# Fitting a minibinder to a sheet edge and its neighbouring helix

How does one protein grip a surface that mixes oily side chains, charged groups and an exposed strand? Burying the oily parts releases water, but every polar group buried with them needs a new partner. That was the problem posed by a site on an NAD-binding protein from Faecalibaculum rodentium.

The target sequence, possibly one domain of the protein, was: MKQQILIAGGRTKVKSLALSLAQKGCTITILNKNPDDCQYLAESTPCKVICADATKPYVLEDLSSSLFDSIITLCPRDADNLMICRLAKAVFPGVRTISLVSDLSKKRCSPAWEQTGSSVRLL

The starting minibinder, 93 residues long, was: MNFFSSVFFAAILLAYEIAKKSGDDPGVYLREDDDNMSAKVEFKGNNVYFYYEGKSEKKEVEFTIEEFEKLLKETGLSPDEFFNKLLKKIEKQ

A model of the two together, with the target as the first chain:
């Protein structure tokens, strides 16, 4: 069974990631909110492109009939990536999340629930 | 394991490209849905930091960018070879 991957955000930077994963046989859905970027990605990749804001719960909920094995978040704001990952885990039980964080200066200010004295989950 | 490693590796390569092009300090964070394992790779300055946390152990290793690039070349951009070699380096520490 081919892996089903959702990639949220990343503007046009997502292209190289999507192509690499598609070349490995993955089925890729790109979720991107900028209409111009969506058009570019749809024209330059074999991926399904949805032009919508992944931070809105109804967007992921509308995809709930799909089965995703992994979700990759590439948004420029770390808070958006966190929100998408939380929403995704609620909508897609068992999904794995991978986030690209562009501003490591905020790493030590990660949400407090990651440091509860039990297993730590990093964003 | 093999395919999930490929997804994580592809994200690492994107972060590497960002670090080289923009001068930002990008990082890739992997979260398991059962909370048994997590990993991250962080690019900062001329260094790359790999962190791994399993059920019973945290491990970390630091590379220079040059060492990271050498590892990529030695493993032919193979995710399995890359992570196998990375883990062996961690075990030697």
């Amino acid at each position: 069974m081919k892996q089903q991957i959702l990639i949220a955000g990343g503007r046009t930077k997502v292209k190289s990631l999507a192509l690499s994963l598609a070349q490995k046989g993955c089925t890729i859905t790109i979720l991107n909110k900028n209409p111009d970027d969506c058009q570019y990605l749809a024209e330059s990749t074999p991926c399904k492109v949805i032009c919508a804001d992944a931070t809105k719960p109804y967007v992921l909920e509308d995809l709930s009939s799909s089965l995703f094995d992994s979700i990759i978040t590439l948004c420029p704001r770390d808070a958006d990536n966190l929100m998408i990952c939380r929403l995704a885990k609620a909508v897609f039980p068992g999904v794995r999340t991978i986030s690209l964080v562009s501003d490591l200066s905020k790493k030590r200010c990660s949400p407090a629930w990651e440091q509860t004295g039990s297993s730590v989950r990093l964003l | 394991m093999n395919f999930f490693s490929s997804v994580f590796f592809a994200a690492i390569l994107l972060a590497y490209e960002i670090a080289k092009k923009s001068g930002d300090d990008p990082g890739v964070y992997l979260r398991e849905d059962d909370d048994n394992m997590s990993a991250k790779v962080e690019f900062k300055g001329n260094n790359v930091y790999f962190y791994y946390e399993g059920k019973s152990e945290k491990k970390e290793v630091e590379f220079t960018i040059e060492e990271f690039e050498k590892l990529l070349k030695e493993t032919g951009l193979s995710p399995d070879e890359f992570f196998n070699k990375l883990l062996k380096k961690i075990e030697k520490q």

Every structure and every change in binding here came from prediction, with nothing measured. Each design added mutations to the best binder so far, the incumbent, and was compared with it.

## The first helix and the paired strand

At the outset, the binder's first strand paired with a target strand, while its first helix lay against nonpolar side chains.

With Val7Phe + Glu42Leu, predicted binding came out far weaker than for the starting design. Val7, in the binder's helix, had rested against target Ile72 and Ile98, and Glu42, in its second strand, against target Leu104. The variant could not be placed reliably. Perhaps the aromatic ring was too bulky, although either mutation could have been responsible.

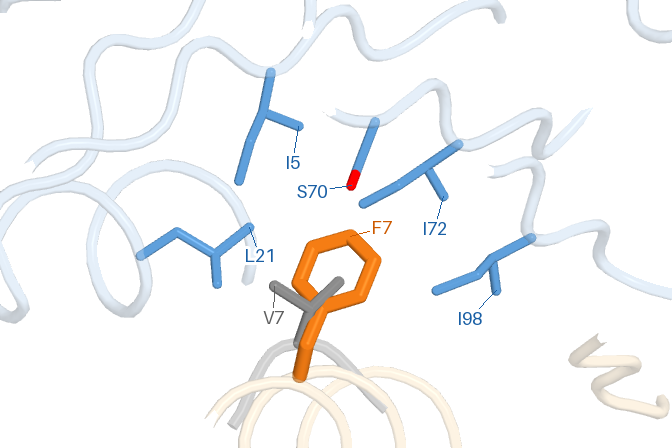
Val7Phe is shown near target Ile5, Leu21, Ile72 and Ile98, with the old side chain gray, the new one orange and target residues blue. Each close-up shows one of several predicted models, with close polar atoms joined by dashes; some don't hold up in repeat predictions, and the text doesn't count them.

The binder was next changed by Ala11Val + Ala15Lys, and what followed was a severe impairment of predicted binding. Both helix alanines had only grazed the target, Ala11 at Leu17 and Ile98, Ala15 at Leu100. No dependable complex emerged, which suggested little room for larger side chains, or little tolerance for a charge beside leucine.

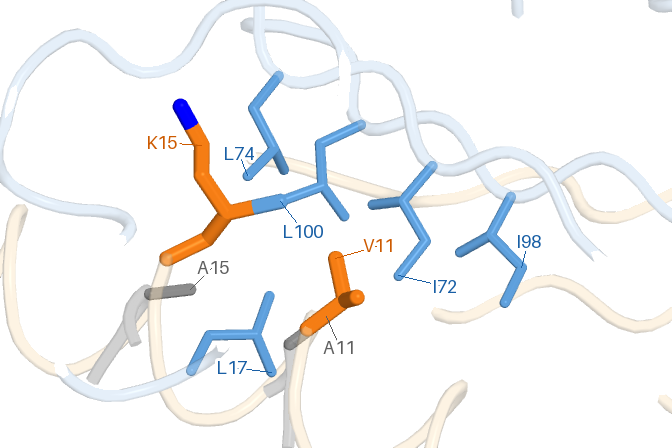
Ala11Val + Ala15Lys is shown with target Leu17, Ile72, Leu74, Ile98 and Leu100.

The Ala15Leu + Gly27Ile variant's modelled engagement faded sharply. Binder Gly27 had shared a backbone hydrogen bond with target Val101, and Ala15 had sat near target Leu100. The new arrangement was uncertain, but a branched side chain might have obstructed strand pairing, or leucine might have crowded the helix.

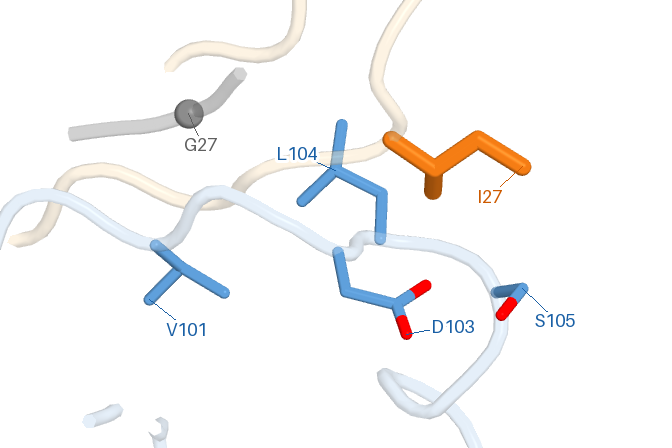
Gly27Ile, laid onto the earlier design's pose, is shown with target Val101, Asp103, Leu104 and Ser105.

## The binder's sheet and its helical flank

Under Lys44Glu + Glu62Asp, the predicted interface became stronger, and this design became the incumbent. Neither position, in the binder's second and fourth strands, held a lasting target contact before or after. The binder grew more negative, but the contacts did not explain the gain.

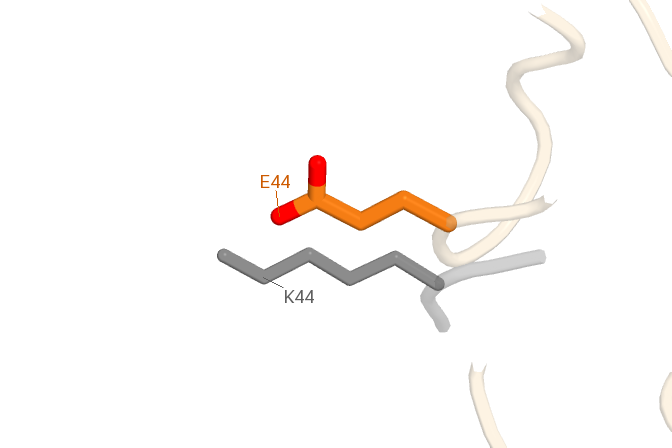
Lys44Glu is shown with no target residue close enough to be drawn.

Under Phe4Asp + Arg31Asp, predicted affinity went up, and both mutations were carried forward. Arg31, on the binder's paired strand, had held its positive charge near target Lys89. Aspartate turned that into a salt bridge, kept the backbone pairing with target Thr97 and added further hydrogen bonding there. Binder loop position 4 traded packing against target Arg96 for a hydrogen bond to Gln3. Replacing repulsion with attraction was a plausible cause, though the mutations were never separated.

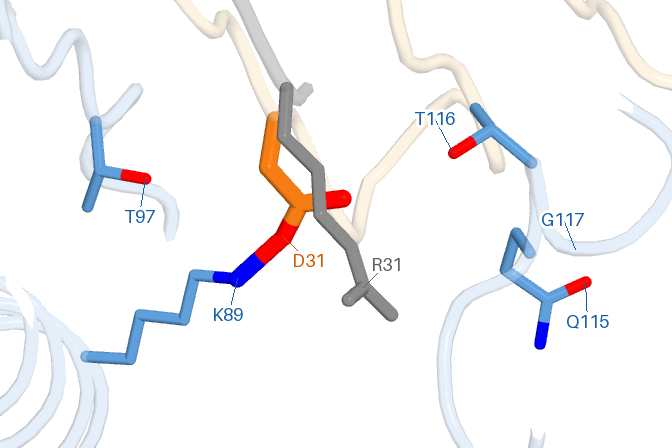
Arg31Asp is shown with target Lys89, Thr97, Gln115 and Thr116.

With Ala15Gly + Leu30Ala, computed binding came out weaker than for the incumbent. By now binder Ala15 sat against target Leu100, which glycine hardly reached. Leu30, on the paired strand, had leaned on target Arg96 and Ile98, whereas alanine only brushed Thr97 and Ile98. Both mutations removed nonpolar surface, and glycine may also have loosened the helix.

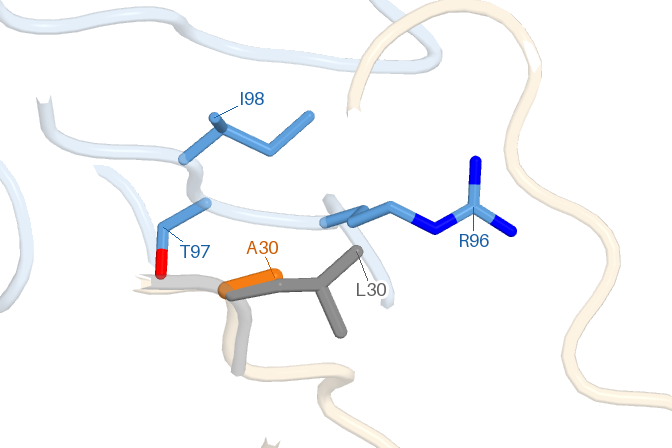
Leu30Ala is shown with target Arg96, Thr97 and Ile98.

The binder was then altered by Val7Met + Glu42Tyr, and a large predicted impairment followed. Val7 had nestled among target Ile5, Ile72 and Ile98, while methionine met Ile5, Leu21 and Ser70. Tyrosine left target Leu104 for Lys107, Arg108 and Trp113. The binder shifted, bringing its Glu44 against target Arg108 but losing packing from its Ala10 and Leu14. The new contacts apparently could not compensate for a displaced helix.

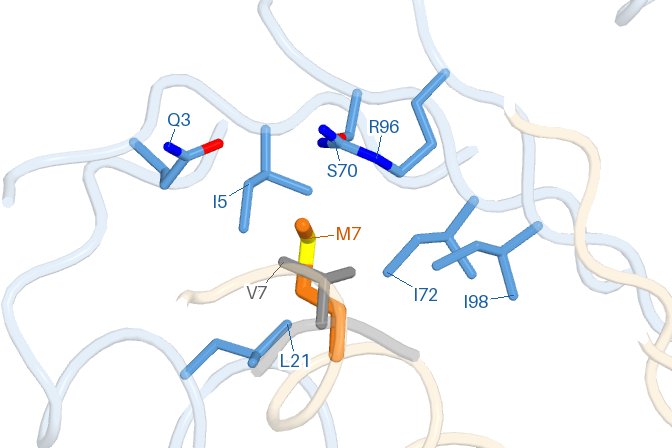
Val7Met is shown with target Ile5, Leu21, Ser70, Ile72 and Ile98.

## The target helix and the strand junction

The Ala10Glu + Tyr49Trp variant's predicted engagement intensified, making it the incumbent. On the binder's helix, glutamate kept alanine's contact with target Leu21 and added a hydrogen bond to Ser20 and a salt bridge with Lys24. On the third strand, tryptophan lay against target Arg108, where tyrosine had met Arg121. The pose moved too: binder Ile18 replaced Leu14 against target Leu100, binder Asp62 paired with Arg108, and binder Asp24 left the like-charged target Asp103. Any of these could have contributed.

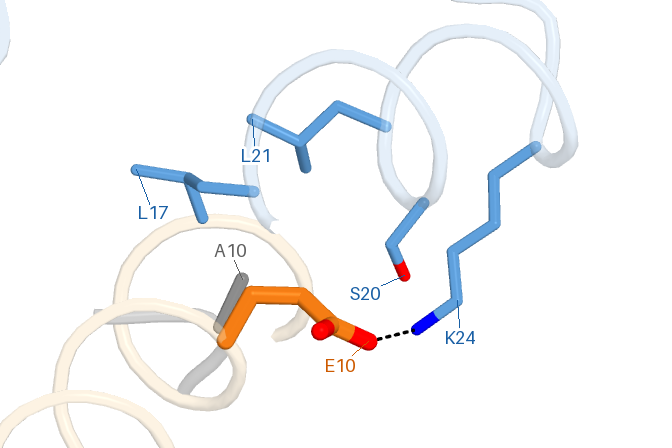
Ala10Glu is shown with target Leu17, Ser20, Leu21 and Lys24.

Under Glu10Asp + Glu32Leu, the modelled interface became weaker. The shorter aspartate preserved the contacts with target Ser20, Leu21 and Lys24. Leucine, on the paired strand, still touched target Arg96 but could not form glutamate's salt bridge, and binder Leu30 also lost that arginine. The contacts pointed toward position 32 without proving it.

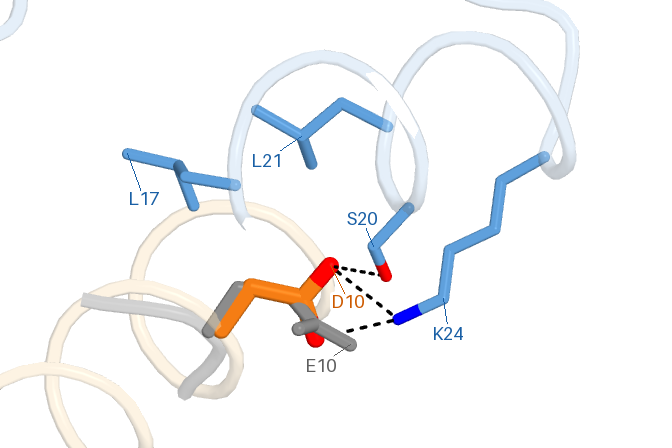
Glu10Asp is shown with target Leu17, Ser20, Leu21 and Lys24.

Under Tyr29Phe + Asp62Met, expected affinity went down. Phenylalanine kept the backbone bond to target Ser99 and packed more broadly, against Ser99, Val101 and Leu104. Methionine, however, gave up the salt bridge with target Arg108. As the pose shifted, binder Trp49 also left that arginine and the helix contacts rearranged. Losing hold of Arg108 may have outweighed the added packing.

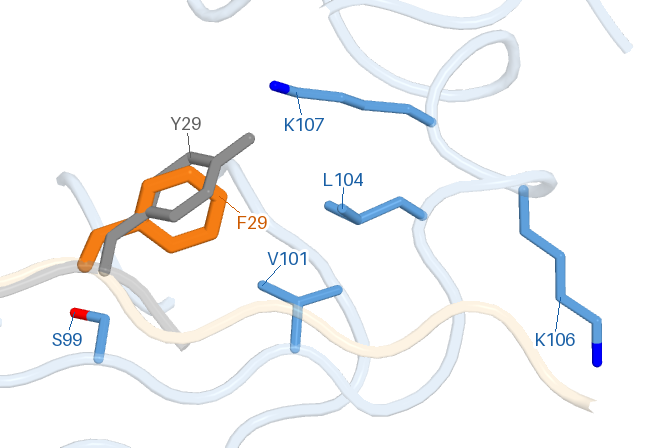
Tyr29Phe is shown with target Ser99, Val101 and Leu104.

With Glu10Met + Leu30Asn, predicted binding came out far weaker. Methionine lay against target Leu21 and Lys24 but made neither the hydrogen bond nor the salt bridge. Asparagine still reached target Arg96 and Ile98, now setting a polar amide where leucine had been. Each position seemed to have kept its neighbours while losing the chemistry that suited them.

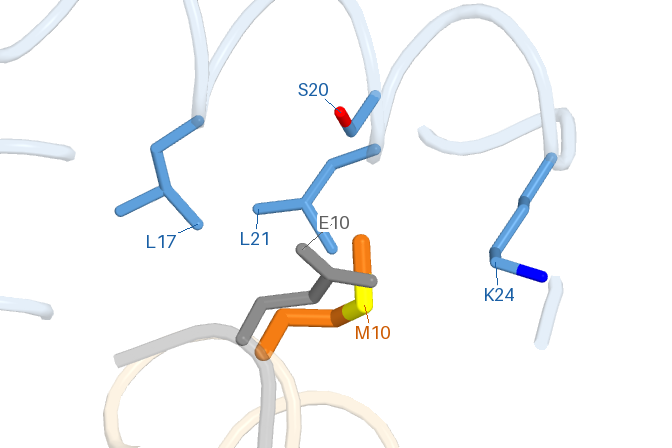
Glu10Met is shown with target Leu17, Ser20, Leu21 and Lys24.

The paired strand was changed by Val28Thr + Tyr29Lys, and the predicted result was a steep impairment. Threonine, like valine, only skimmed the target, and lysine retained tyrosine's contacts with target Ser99 and Val101. Yet the binder moved, separating its Val7 from target Ile72 and its Ile18 from target Leu100, and breaking its backbone pairing with target Thr97. A more polar strand may have seated less well.

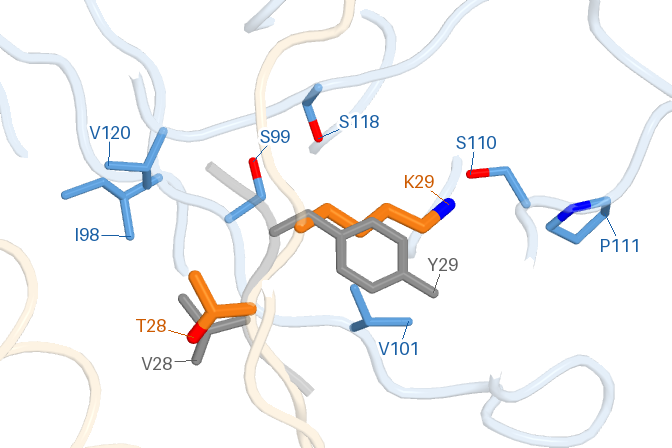
Val28Thr + Tyr29Lys is shown with target Ile98, Ser99 and Val101.

The Val7Lys + Asp33Asn variant's computed engagement fell away drastically, leaving no trustworthy pose. Val7 had occupied the target's isoleucine cluster, where burying a charge would be costly. Asp33, in a binder loop, had formed a salt bridge with target Lys89, which neutral asparagine could not reproduce. Both changes could have hurt.

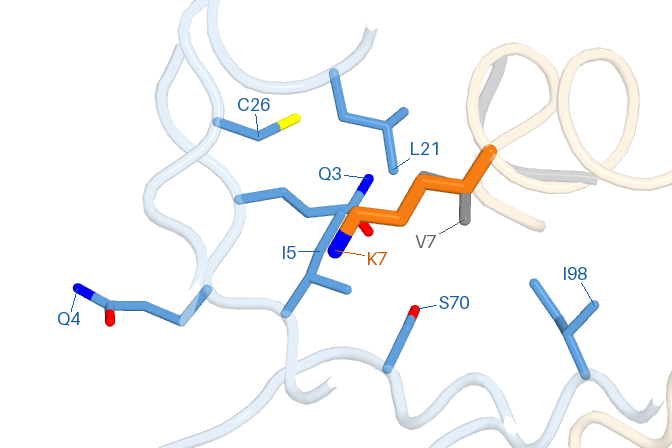
Val7Lys, laid onto the earlier design's pose, is shown with target Ile5, Leu21, Cys26 and Ile98.

## The ends of the paired strand and the rim

Under Asp31Gln + Asp34Ala, the predicted interface became neither stronger nor weaker, so the incumbent stayed. Glutamine kept the backbone bond to target Thr97 but lost the salt bridge with Lys89, while loop position 34 lost only a glancing touch on target Gly94. That bridge therefore looked dispensable, and the earlier gain may have owed more to removing arginine, or to Phe4Asp.

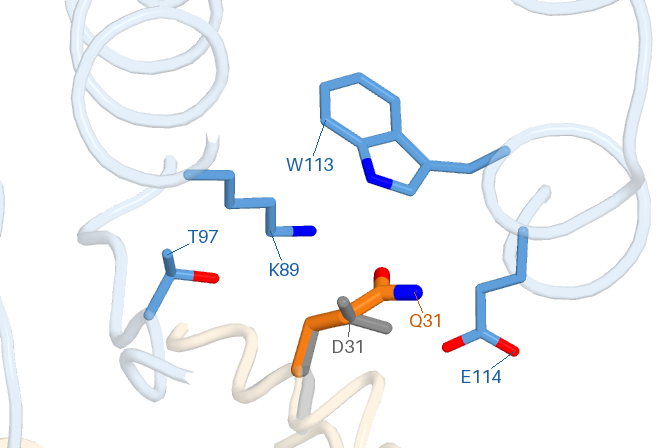
Asp31Gln is shown with target Lys89, Thr97, Trp113 and Glu114.

Under Pro26Leu, predicted affinity went up, and the mutation was kept. At the start of the binder's paired strand, proline had scarcely reached target Leu100 and Val101. Leucine settled against Leu100, while binder Ile18 let go of it. Here a lone mutation earned the credit, probably through better nonpolar packing, and perhaps also by freeing the backbone from proline's ring.

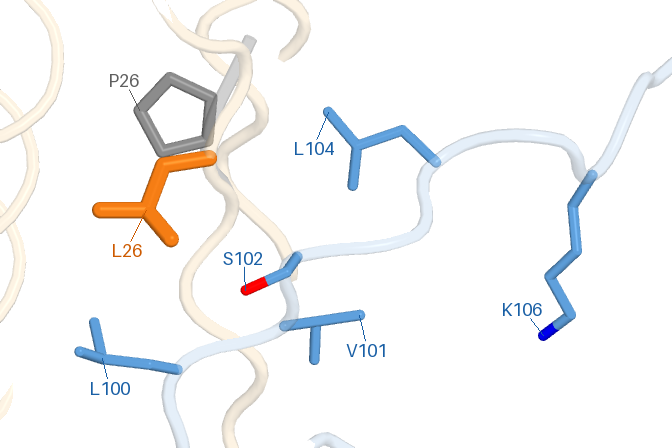
Pro26Leu is shown with target Leu100, Val101, Ser102 and Leu104.

With Ile18Val + Lys40Leu, modelled binding came out about equal to the incumbent's, and neither mutation was retained. Valine loosened the helix's contact with target Lys13, while leucine, on the second strand, just reached target Leu122. In the shifted pose, binder Asp31 gained packing against target Lys89 and binder Tyr29 lost it against target Val101. These small changes seemed to cancel.

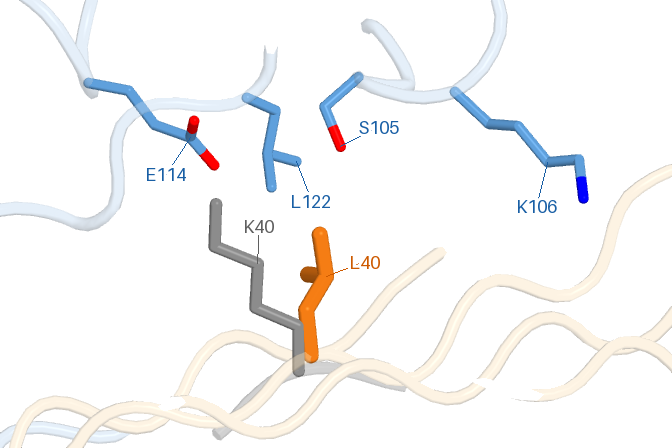
Lys40Leu is shown with target Ser105, Lys106, Glu114 and Leu122.

The binder was changed by Glu42Asp + Asp62Glu, with no net effect on predicted binding, and the incumbent stood. Both positions stayed acidic. Position 42 still met target Leu104, and position 62, by now only grazing target Arg121, lost contact. Binder Lys40 replaced Tyr29 against target Val101, and binder Glu44 reached Leu104. The rim appeared to tolerate such conservative exchanges.

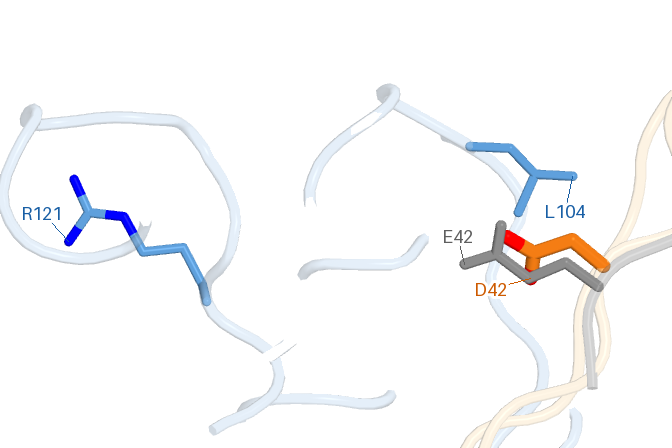
Glu42Asp is shown with target Leu104 and Arg121.

The Glu10Val + Leu26Ala variant's predicted engagement faded. Valine touched target Leu17, Leu21 and Lys24 but lacked glutamate's polar bonds, and alanine no longer covered target Leu100. Binder Ile18 returned to Leu100 and binder Glu44 formed a salt bridge with target Lys106, apparently without making up the difference.

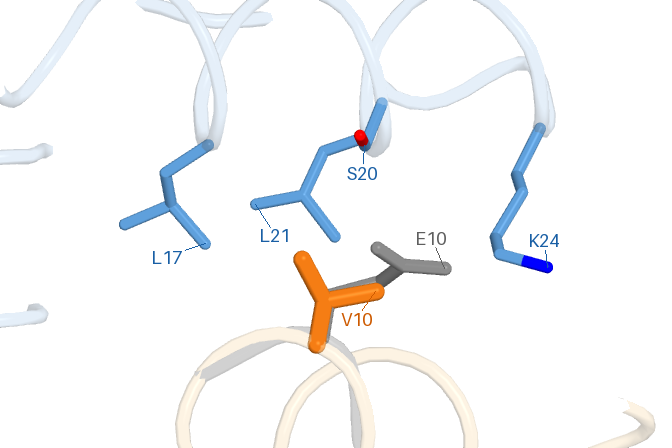
Glu10Val is shown with target Leu17, Ser20, Leu21 and Lys24.

## The whole interface

The best design carried Phe4Asp + Ala10Glu + Pro26Leu + Arg31Asp + Lys44Glu + Tyr49Trp + Glu62Asp. Its predicted binding was far stronger than the starting design's, and its interface was modelled with confidence.

Its sequence was: MNFDSSVFFEAILLAYEIAKKSGDDLGVYLDEDDDNMSAKVEFEGNNVWFYYEGKSEKKEVDFTIEEFEKLLKETGLSPDEFFNKLLKKIEKQ

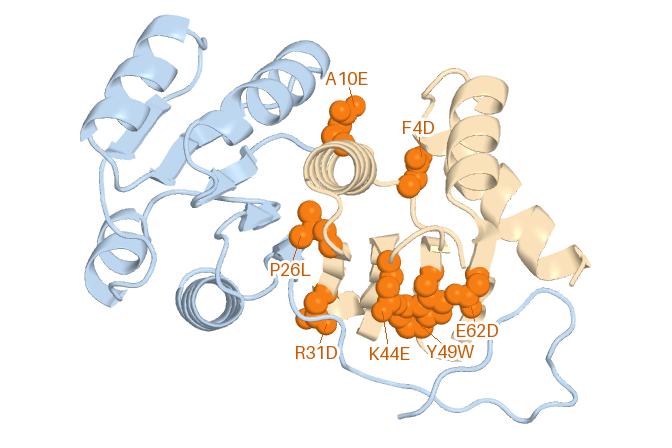
The final complex is shown with the target pale blue, the binder pale orange and the side chains that differ from the start as orange spheres.

So what did this target want? The predictions favored a binder strand paired through Gly27, Tyr29 and Asp31 with the backbone of target Val101, Ser99 and Thr97. Beside it, they favored aliphatic side chains of fitting size: Val7 among the target's isoleucines, Leu14 against target Leu17 and Leu74, Leu30 against target Ile98, and Leu26 against target Leu100. Only Leu26 was supported by a mutation made alone.

Around that core, they favored acids facing the target's bases, with binder Glu10 at Lys24, Glu32 at Arg96 and Asp33 at Lys89, while position 31 accepted aspartate or neutral glutamine. Binder Trp49 lay against target Arg108 and Arg121. The predictions disfavored designs with bulk or charge at binder position 7, larger residues at 11, 15 or 27, or polar replacements along 28 to 30, and those that stripped the acid from 10, 32 or 33.